The target is the bacterial large ribosomal subunit protein uL13.

Target sequence: MKTHQPKIAEIQRNWHLMDASKEPLGRLASSAAYLLIGKQRIDYAPNYDMGDYVVVNNAEKVNVTGKKSSQKVYRSHSGYPGGFKEVTFKRLLEKKPEEIIRKAVFGMLPDNRLKKFRMKRLMIVRDGSNPYADKFNNK

Starting minibinder: QSPLEFLREKFDQWKEQMENAESLDEFEDALISKIAIGIVYLNLAPSEDIEELFRSRYAIFDRMYERRLQ

Predicted structure:
């Protein structure tokens, strides 16, 4: 009987750094999910956990307006989705910026057995540092 | 299942979690989940129906949060 285990332990996974301040949350989360799934890999297979590591820094600067691409945004006085009050949202961003990114990525990943393993490879850093910088030098 | 139906179901589930939250942290975790997924959908696939869903639901959630903060 063939075993599936040895190949998973031998998978080389790349590390990617993403800056939360550069793109709206939706694009950030979609790009992170793509890398965590591993769709960029030539050996990608949907049944295997072939995903890469993703480090998202500058979480405190995440762009959550997201309304720039929609004409409906001009009808809202708050500048936030569905008339959500700016004060409430700012309080949550100050308190839990990492969690808003984590939840967004979680929502972009398929609901399957691999989801929890993919989420464990998502590292979110509040400031602009990269505590995982030594991992990016794979020698 | 359409994006609108999915979001409506998730908002209802999270509303119950927010109502039953025993601490501010539990309440905020549920609220953050709603906000994050809603922003993702509005960034990637905006529609009049999704915007209206958010408007109607978020007004309720804002009032619940303000009550908890007082």

All structures and all gains, losses and neutral effects described here were computed, not measured.

In silico, the binder replacement Asn43Gln raised affinity for the target. The starting design had no reliable placement, whereas in this mutant Gln43, on helix 2, hydrogen-bonded to the backbone of target Leu25 and Gly26. Glutamine carries the same amide as asparagine but is one methylene longer, and that reach probably let it anchor the helix. The mutant became the current lead.

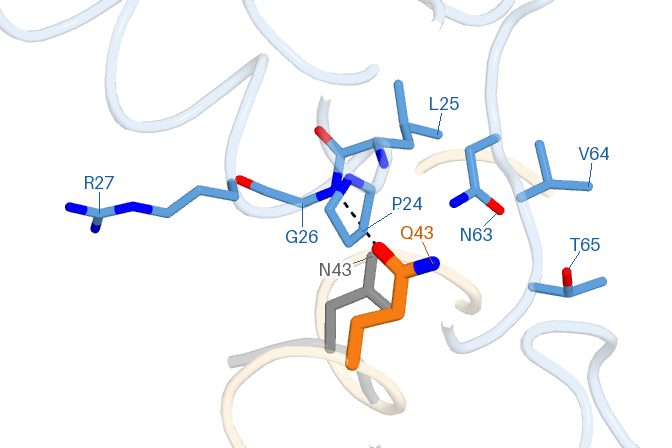
Asn43Gln near target Leu25, Gly26, Val64 and Thr65, with the old side chain in gray, the new one in orange and target residues in blue. The close-ups each come from a single predicted structure, whose polar contacts are dashed; the text counts only contacts that most of the models share.

In the presence of Ile37Tyr, predicted binding was greatly diminished. Ile37, on helix 2, had rested against target Gly107, and without it no dependable pose emerged. A large aromatic ring may not have fitted so close to the target backbone in this orientation. The current lead was kept.

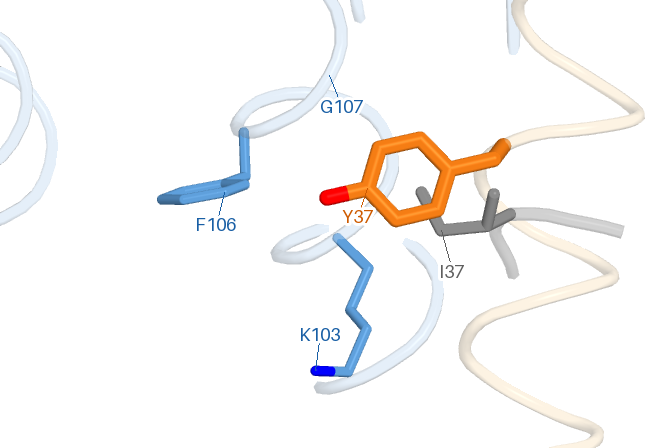
Ile37Tyr with target Lys103, Phe106 and Gly107.

Set against the current lead, Ile35Tyr/Ile37Tyr/Glu51Ser was about equal in predicted binding. It docked differently, however. Binder position 35, on helix 2, moved from target Phe84 and Phe89 to Lys103 and Ala104, and position 37 from Gly107 to Lys85. Position 51, on helix 3, had no lasting contact either way. Tyr37 thus seemed tolerable in another orientation, but the mutant was not adopted.

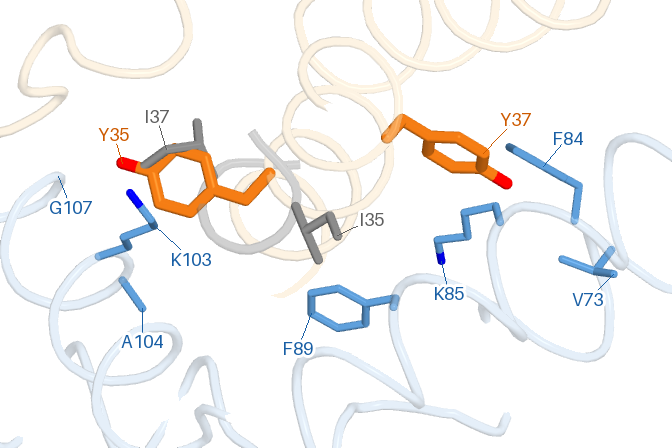
Ile35Tyr and Ile37Tyr with target Phe84, Lys85, Phe89, Lys103, Ala104 and Gly107.

For Asp25Leu/Ile35Val/Gln43Met, computed affinity declined. Val35 still met target Phe84 and Phe89, but Leu25, on binder helix 2, gave up the aspartate's salt bridge to target Lys96. Met43, lacking an amide, lost the backbone hydrogen bonds and only grazed target Gly26. Binder Glu28 also released Lys96, while Asp29 switched to it from Lys103. The lost polar bonds probably outweighed a little new packing elsewhere, and the mutant was dropped.

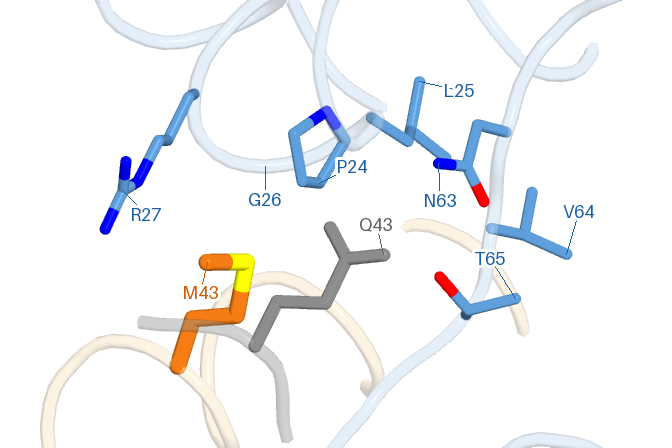
Gln43Met with target Pro24, Leu25, Gly26 and Val64.

Modelling indicated that Leu31Ile/Ser33Gly/Glu51Gln lowered affinity. On binder helix 2, Leu31 had packed against target Leu92 and Ser33 had brushed Lys103, while Glu51 had no stable partner. The mutant could not be placed reliably and was discarded. Isoleucine's branching might have spoiled the fit, or glycine might have loosened the helix.

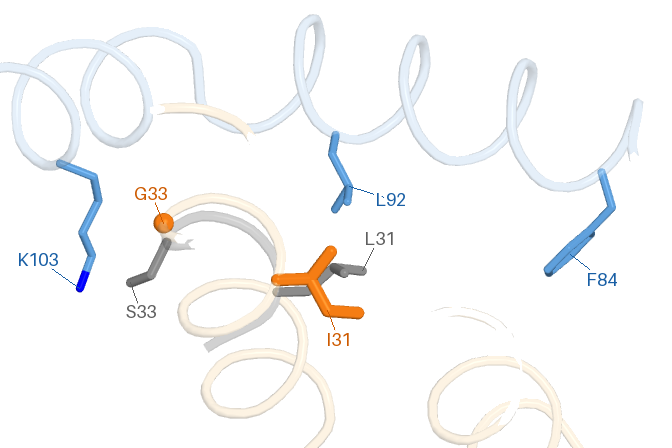
Leu31Ile and Ser33Gly with target Phe84, Leu92 and Lys103.

With Asp29Asn/Ala59Gly/Asp62Asn, binding appeared much weaker in the model, and the current lead stayed. Binder Asp29 had formed a salt bridge with target Lys103, despite lying near the like-charged Glu99. On helix 3, Asp62 had touched target Lys85 and hydrogen-bonded to Thr88, while Ala59 made no regular contact. No clear pose survived. Removing negative charge beside lysines was a plausible cause, as was placing glycine in a helix.

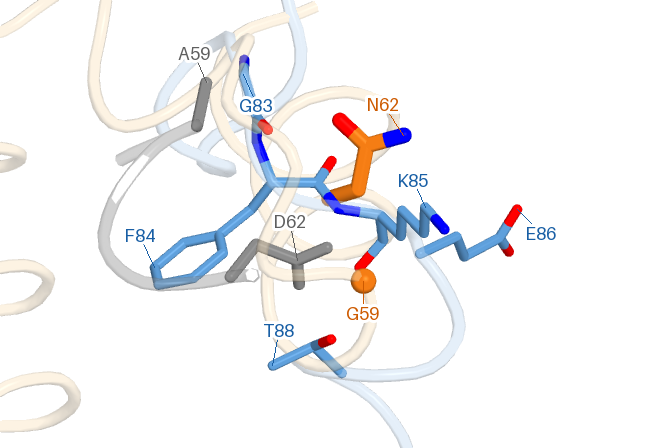
Asp62Asn and Ala59Gly, laid onto the earlier design's pose, with target Phe84, Lys85 and Thr88.

Compared with the current lead, Ile35Tyr/Ile39Gln/Gln43Tyr was predicted to be inferior. Binder Tyr35 kept target Phe89 but not Phe84. Ile39, on helix 2, had packed against target Leu25 and Val64, a nonpolar patch that glutamine barely reached. Tyr43 lay against target Pro24, Gly26 and Arg27 and hydrogen-bonded to Arg27, but lost the bonds to the Leu25 and Gly26 backbone. These exchanges apparently cost more than they returned, and none was carried forward.

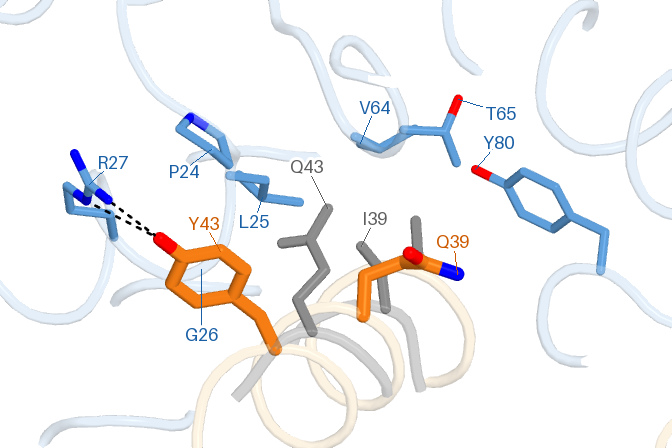
Gln43Tyr and Ile39Gln with target Pro24, Leu25, Gly26, Arg27 and Val64.

Glu28Ile/Leu31Met/Gln43Thr brought a steep decline in computed affinity and was rejected. Glu28, on binder helix 2, had formed salt bridges with target Lys95 and Lys96 and, like Leu31, had packed against Leu92. Isoleucine could not pair with lysines, and threonine was probably too short to reproduce the Gln43 hydrogen bonds. Any of the replacements could have contributed to the absence of a credible pose.

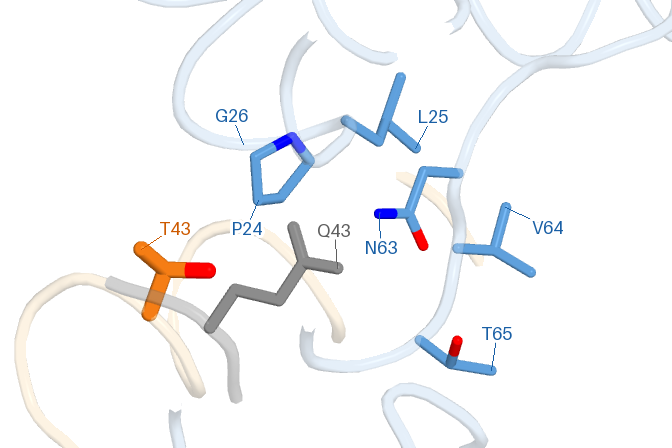
Gln43Thr, laid onto the earlier design's pose, with target Leu25, Gly26, Val64 and Thr65.

In silico, Leu42Phe/Arg55Met/Tyr58Trp sharply lowered affinity. The original residues had all faced one target loop: Leu42 on helix 2 met Pro81, while on helix 3 Arg55 met Gly82 and Tyr58 met Pro81 and Phe84. The larger rings may have crowded this loop, although the mutant gave no trustworthy pose in which to check. The current lead was retained.

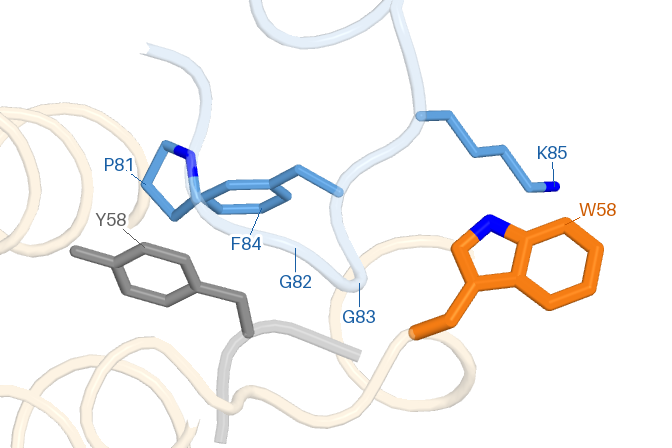
Tyr58Trp, laid onto the earlier design's pose, with target Pro81, Gly82, Phe84 and Lys85.

In the presence of Ile35Tyr/Phe54Tyr/Arg67Glu, predicted binding was enhanced. Where binder Ile35 had met target Phe84 and Phe89, tyrosine spread across Thr88, Phe89 and Leu92. On helix 3, position 54 lost a faint contact with target Gly82, and position 67 remained without a partner. Binder Leu44 gained target Arg27, though Asp62 and Tyr65 lost hydrogen bonds to Thr88 and Arg91. The broader ring at 35 may have helped, as may extra negative charge against a basic target. Tyr35 had also appeared in mutants that did not improve, so the credit went to the combination, which became the current lead.

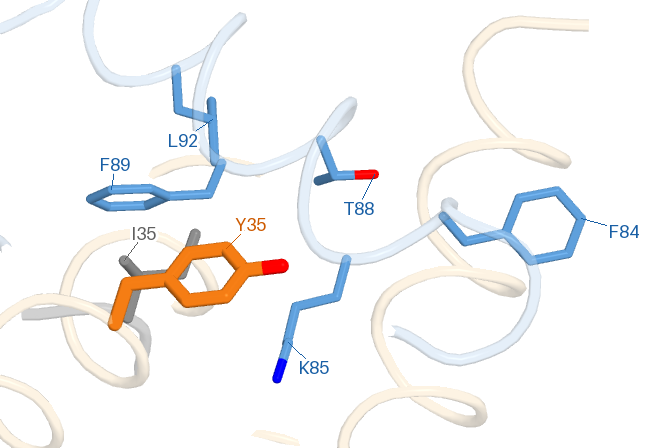
Ile35Tyr with target Phe84, Thr88, Phe89 and Leu92.

Measured against the current lead by prediction, Glu28Pro/Ile39Met was far inferior. Binder Glu28 had paired with target Lys95 and Lys96, and Ile39 had sat among Leu25, Val64 and Phe89. Proline removed the charge and probably distorted helix 2, while flexible methionine may have filled the patch less snugly. With no settled pose, the mutant was set aside.

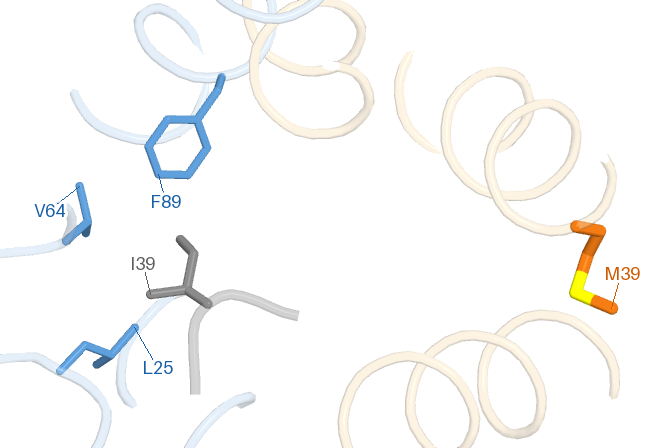
Ile39Met, laid onto the earlier design's pose, with target Leu25, Val64 and Phe89.

For Ile37Val/Glu51Asp, computed affinity fell a long way, and neither replacement was kept. Binder Ile37 had only skimmed target Lys103 and Glu51 had no persistent contact, yet the mutant lacked a reliable placement. The contacts did not explain this, though valine and aspartate both favor helices less than the residues they replaced.

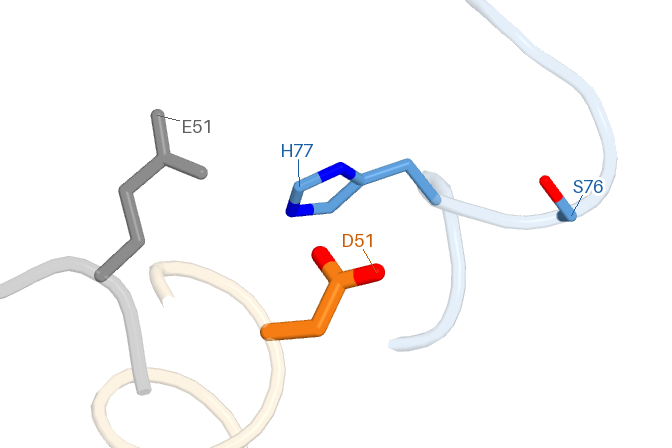
Glu51Asp, laid onto the earlier design's pose, with target Ser76 and His77.

Modelling suggested that Tyr41Gly/Glu51Ser reduced affinity. Binder position 41, on helix 2, had no steady partner before or after, and Ser51 just grazed target Gly82. Binder Asp29 shifted from target Lys103 to Lys96, Tyr35 lost Thr88, and Ser33 and Val40 gained some packing. Replacing tyrosine with glycine may have loosened the main binding helix, and the current lead stood.

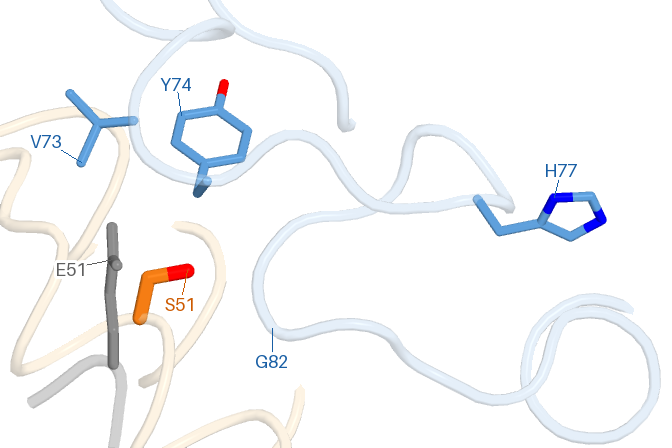
Glu51Ser with target Val73, Tyr74, His77 and Gly82.

With Lys15Glu, binding appeared severely diminished in the model. Lys15, on binder helix 1, had no regular target contact, so the interface offered no explanation for the loss of a clear pose. An effect on the binder's own fold was possible. Added negative charge was evidently not helpful everywhere, and the replacement was dropped.

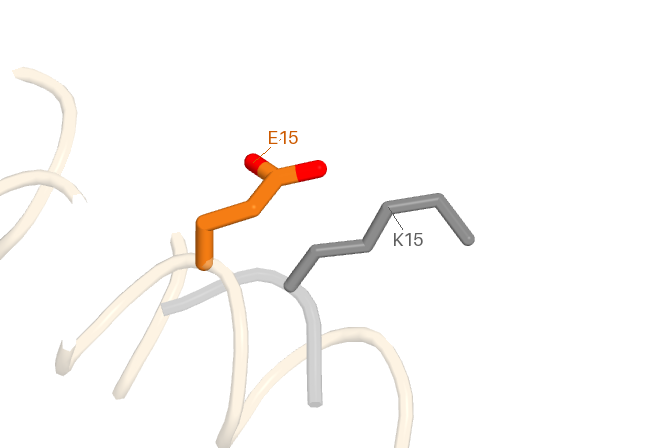
Lys15Glu, laid onto the earlier design's pose, with no target residue close enough to be drawn.

Set beside the current lead, Ser33Asp/Leu44Met was practically indistinguishable in predicted binding. Binder Asp33 packed against target Lys103, which serine had only brushed, but formed no salt bridge. On helix 2, Met44 exchanged leucine's contacts with target Gly26, Arg27 and Met108 for Ser30. Binder Ile39 and Gln43 gained packing while Tyr65 and Leu69 lost some. These shifts seemed to cancel, and the current lead was unchanged.

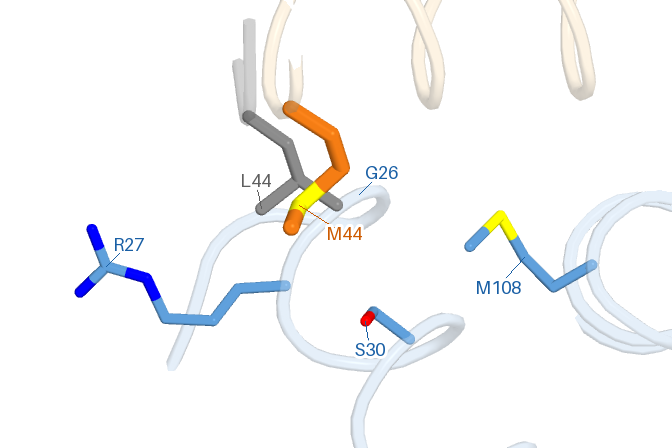
Leu44Met with target Gly26, Arg27, Ser30 and Met108.

Gln43Ile/Asp62Gln produced a large drop in computed affinity and was not retained. Isoleucine could not supply binder Gln43's hydrogen bonds to the backbone of target Leu25 and Gly26, and Gln62 removed a negative charge beside target Lys85. No dependable pose was found, consistent with an anchoring role for Gln43, although the two effects were not separated.

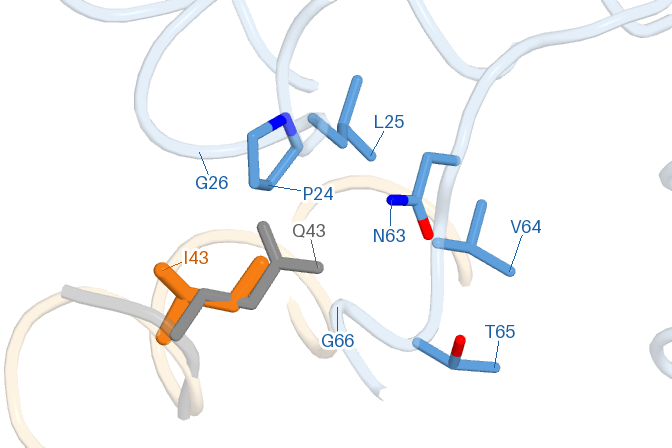
Gln43Ile, laid onto the earlier design's pose, with target Leu25, Gly26, Val64 and Thr65.

In silico, Trp14Phe/Lys34Phe greatly raised affinity. Neither binder position 14, on helix 1, nor 34, on helix 2, held a steady target contact before or after. Elsewhere, binder Tyr58 gained a hydrogen bond to the target Lys85 backbone and packing on Phe89, and Asp62 regained its bond to Thr88. Glu28, Ile32 and Tyr35 each lost some packing. The phenylalanines may have repacked the binder so that helix 3 sat better, an indirect effect that could not be assigned to either alone. This mutant became the current lead.

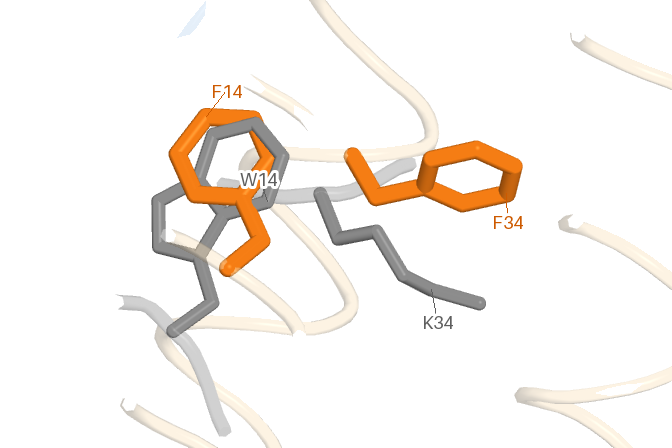
Trp14Phe and Lys34Phe, with no target residue close enough to be drawn.

In the presence of Gln43Thr/Arg55Val/Tyr58Met, predicted binding was diminished. Binder Gln43 had by now been hydrogen-bonding to the backbone of target Leu25, Gly26, Val64 and Thr65, whereas threonine merely packed on Gly26. Met58 lost tyrosine's hold on target Lys85 and Phe89 and only grazed Tyr74, and binder Asp62 lost Thr88. New packing, including Val55 against target Val73, apparently did not repay the lost hydrogen bonds, so the current lead remained.

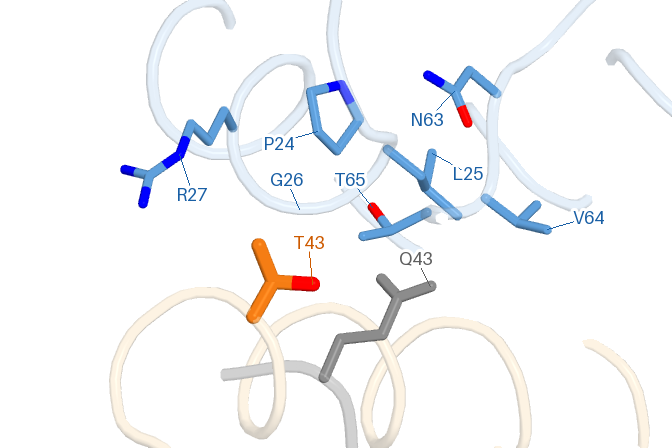
Gln43Thr with target Pro24, Leu25, Gly26, Val64 and Thr65.

The best design overall carried Trp14Phe/Lys34Phe/Ile35Tyr/Asn43Gln/Phe54Tyr/Arg67Glu. It had a confidently modelled interface and was predicted to bind far better than the starting design.

Final minibinder: QSPLEFLREKFDQFKEQMENAESLDEFEDALISFYAIGIVYLQLAPSEDIEELYRSRYAIFDRMYEERLQ

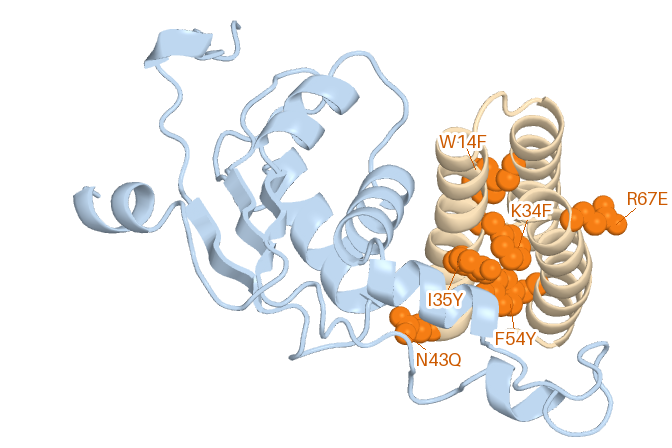
The final complex, with the target in pale blue, the binder in pale orange and side chains that differ from the start as orange spheres.

The predictions favored a binder that gripped uL13 with helix 2, supported by helix 3. The clearest preference was for glutamine at binder position 43, whose long amide side chain reached the backbone of target Leu25, Gly26, Val64 and Thr65. Nonpolar packing filled the middle of the interface: binder Leu31 met target Leu92, Ile32 and Ala36 met Ile100, Tyr35 met Phe89, Ile39 met Leu25, Val64 and Phe89, and Val40 and Leu44 met Gly26. Acidic side chains at binder positions 25, 28 and 29 paired with target Lys95, Lys96 and Lys103, although Asp29 remained close to target Glu99. On helix 3, Tyr58 and Asp62 hydrogen-bonded to target Lys85 and Thr88, and Tyr65 lay across Thr88, Arg91 and Leu92. Away from the interface, the Phe14 and Phe34 pair was strongly favored.

The predictions disfavored mutants that replaced Gln43, Ile39 or Tyr58, removed the interface acids, or put glycine or proline into a helix. Those replacements were tested in groups, so their individual costs remained uncertain. Ile37Tyr and Lys15Glu were each strongly disfavored alone, the latter a reminder that a residue need not touch the target to affect predicted binding.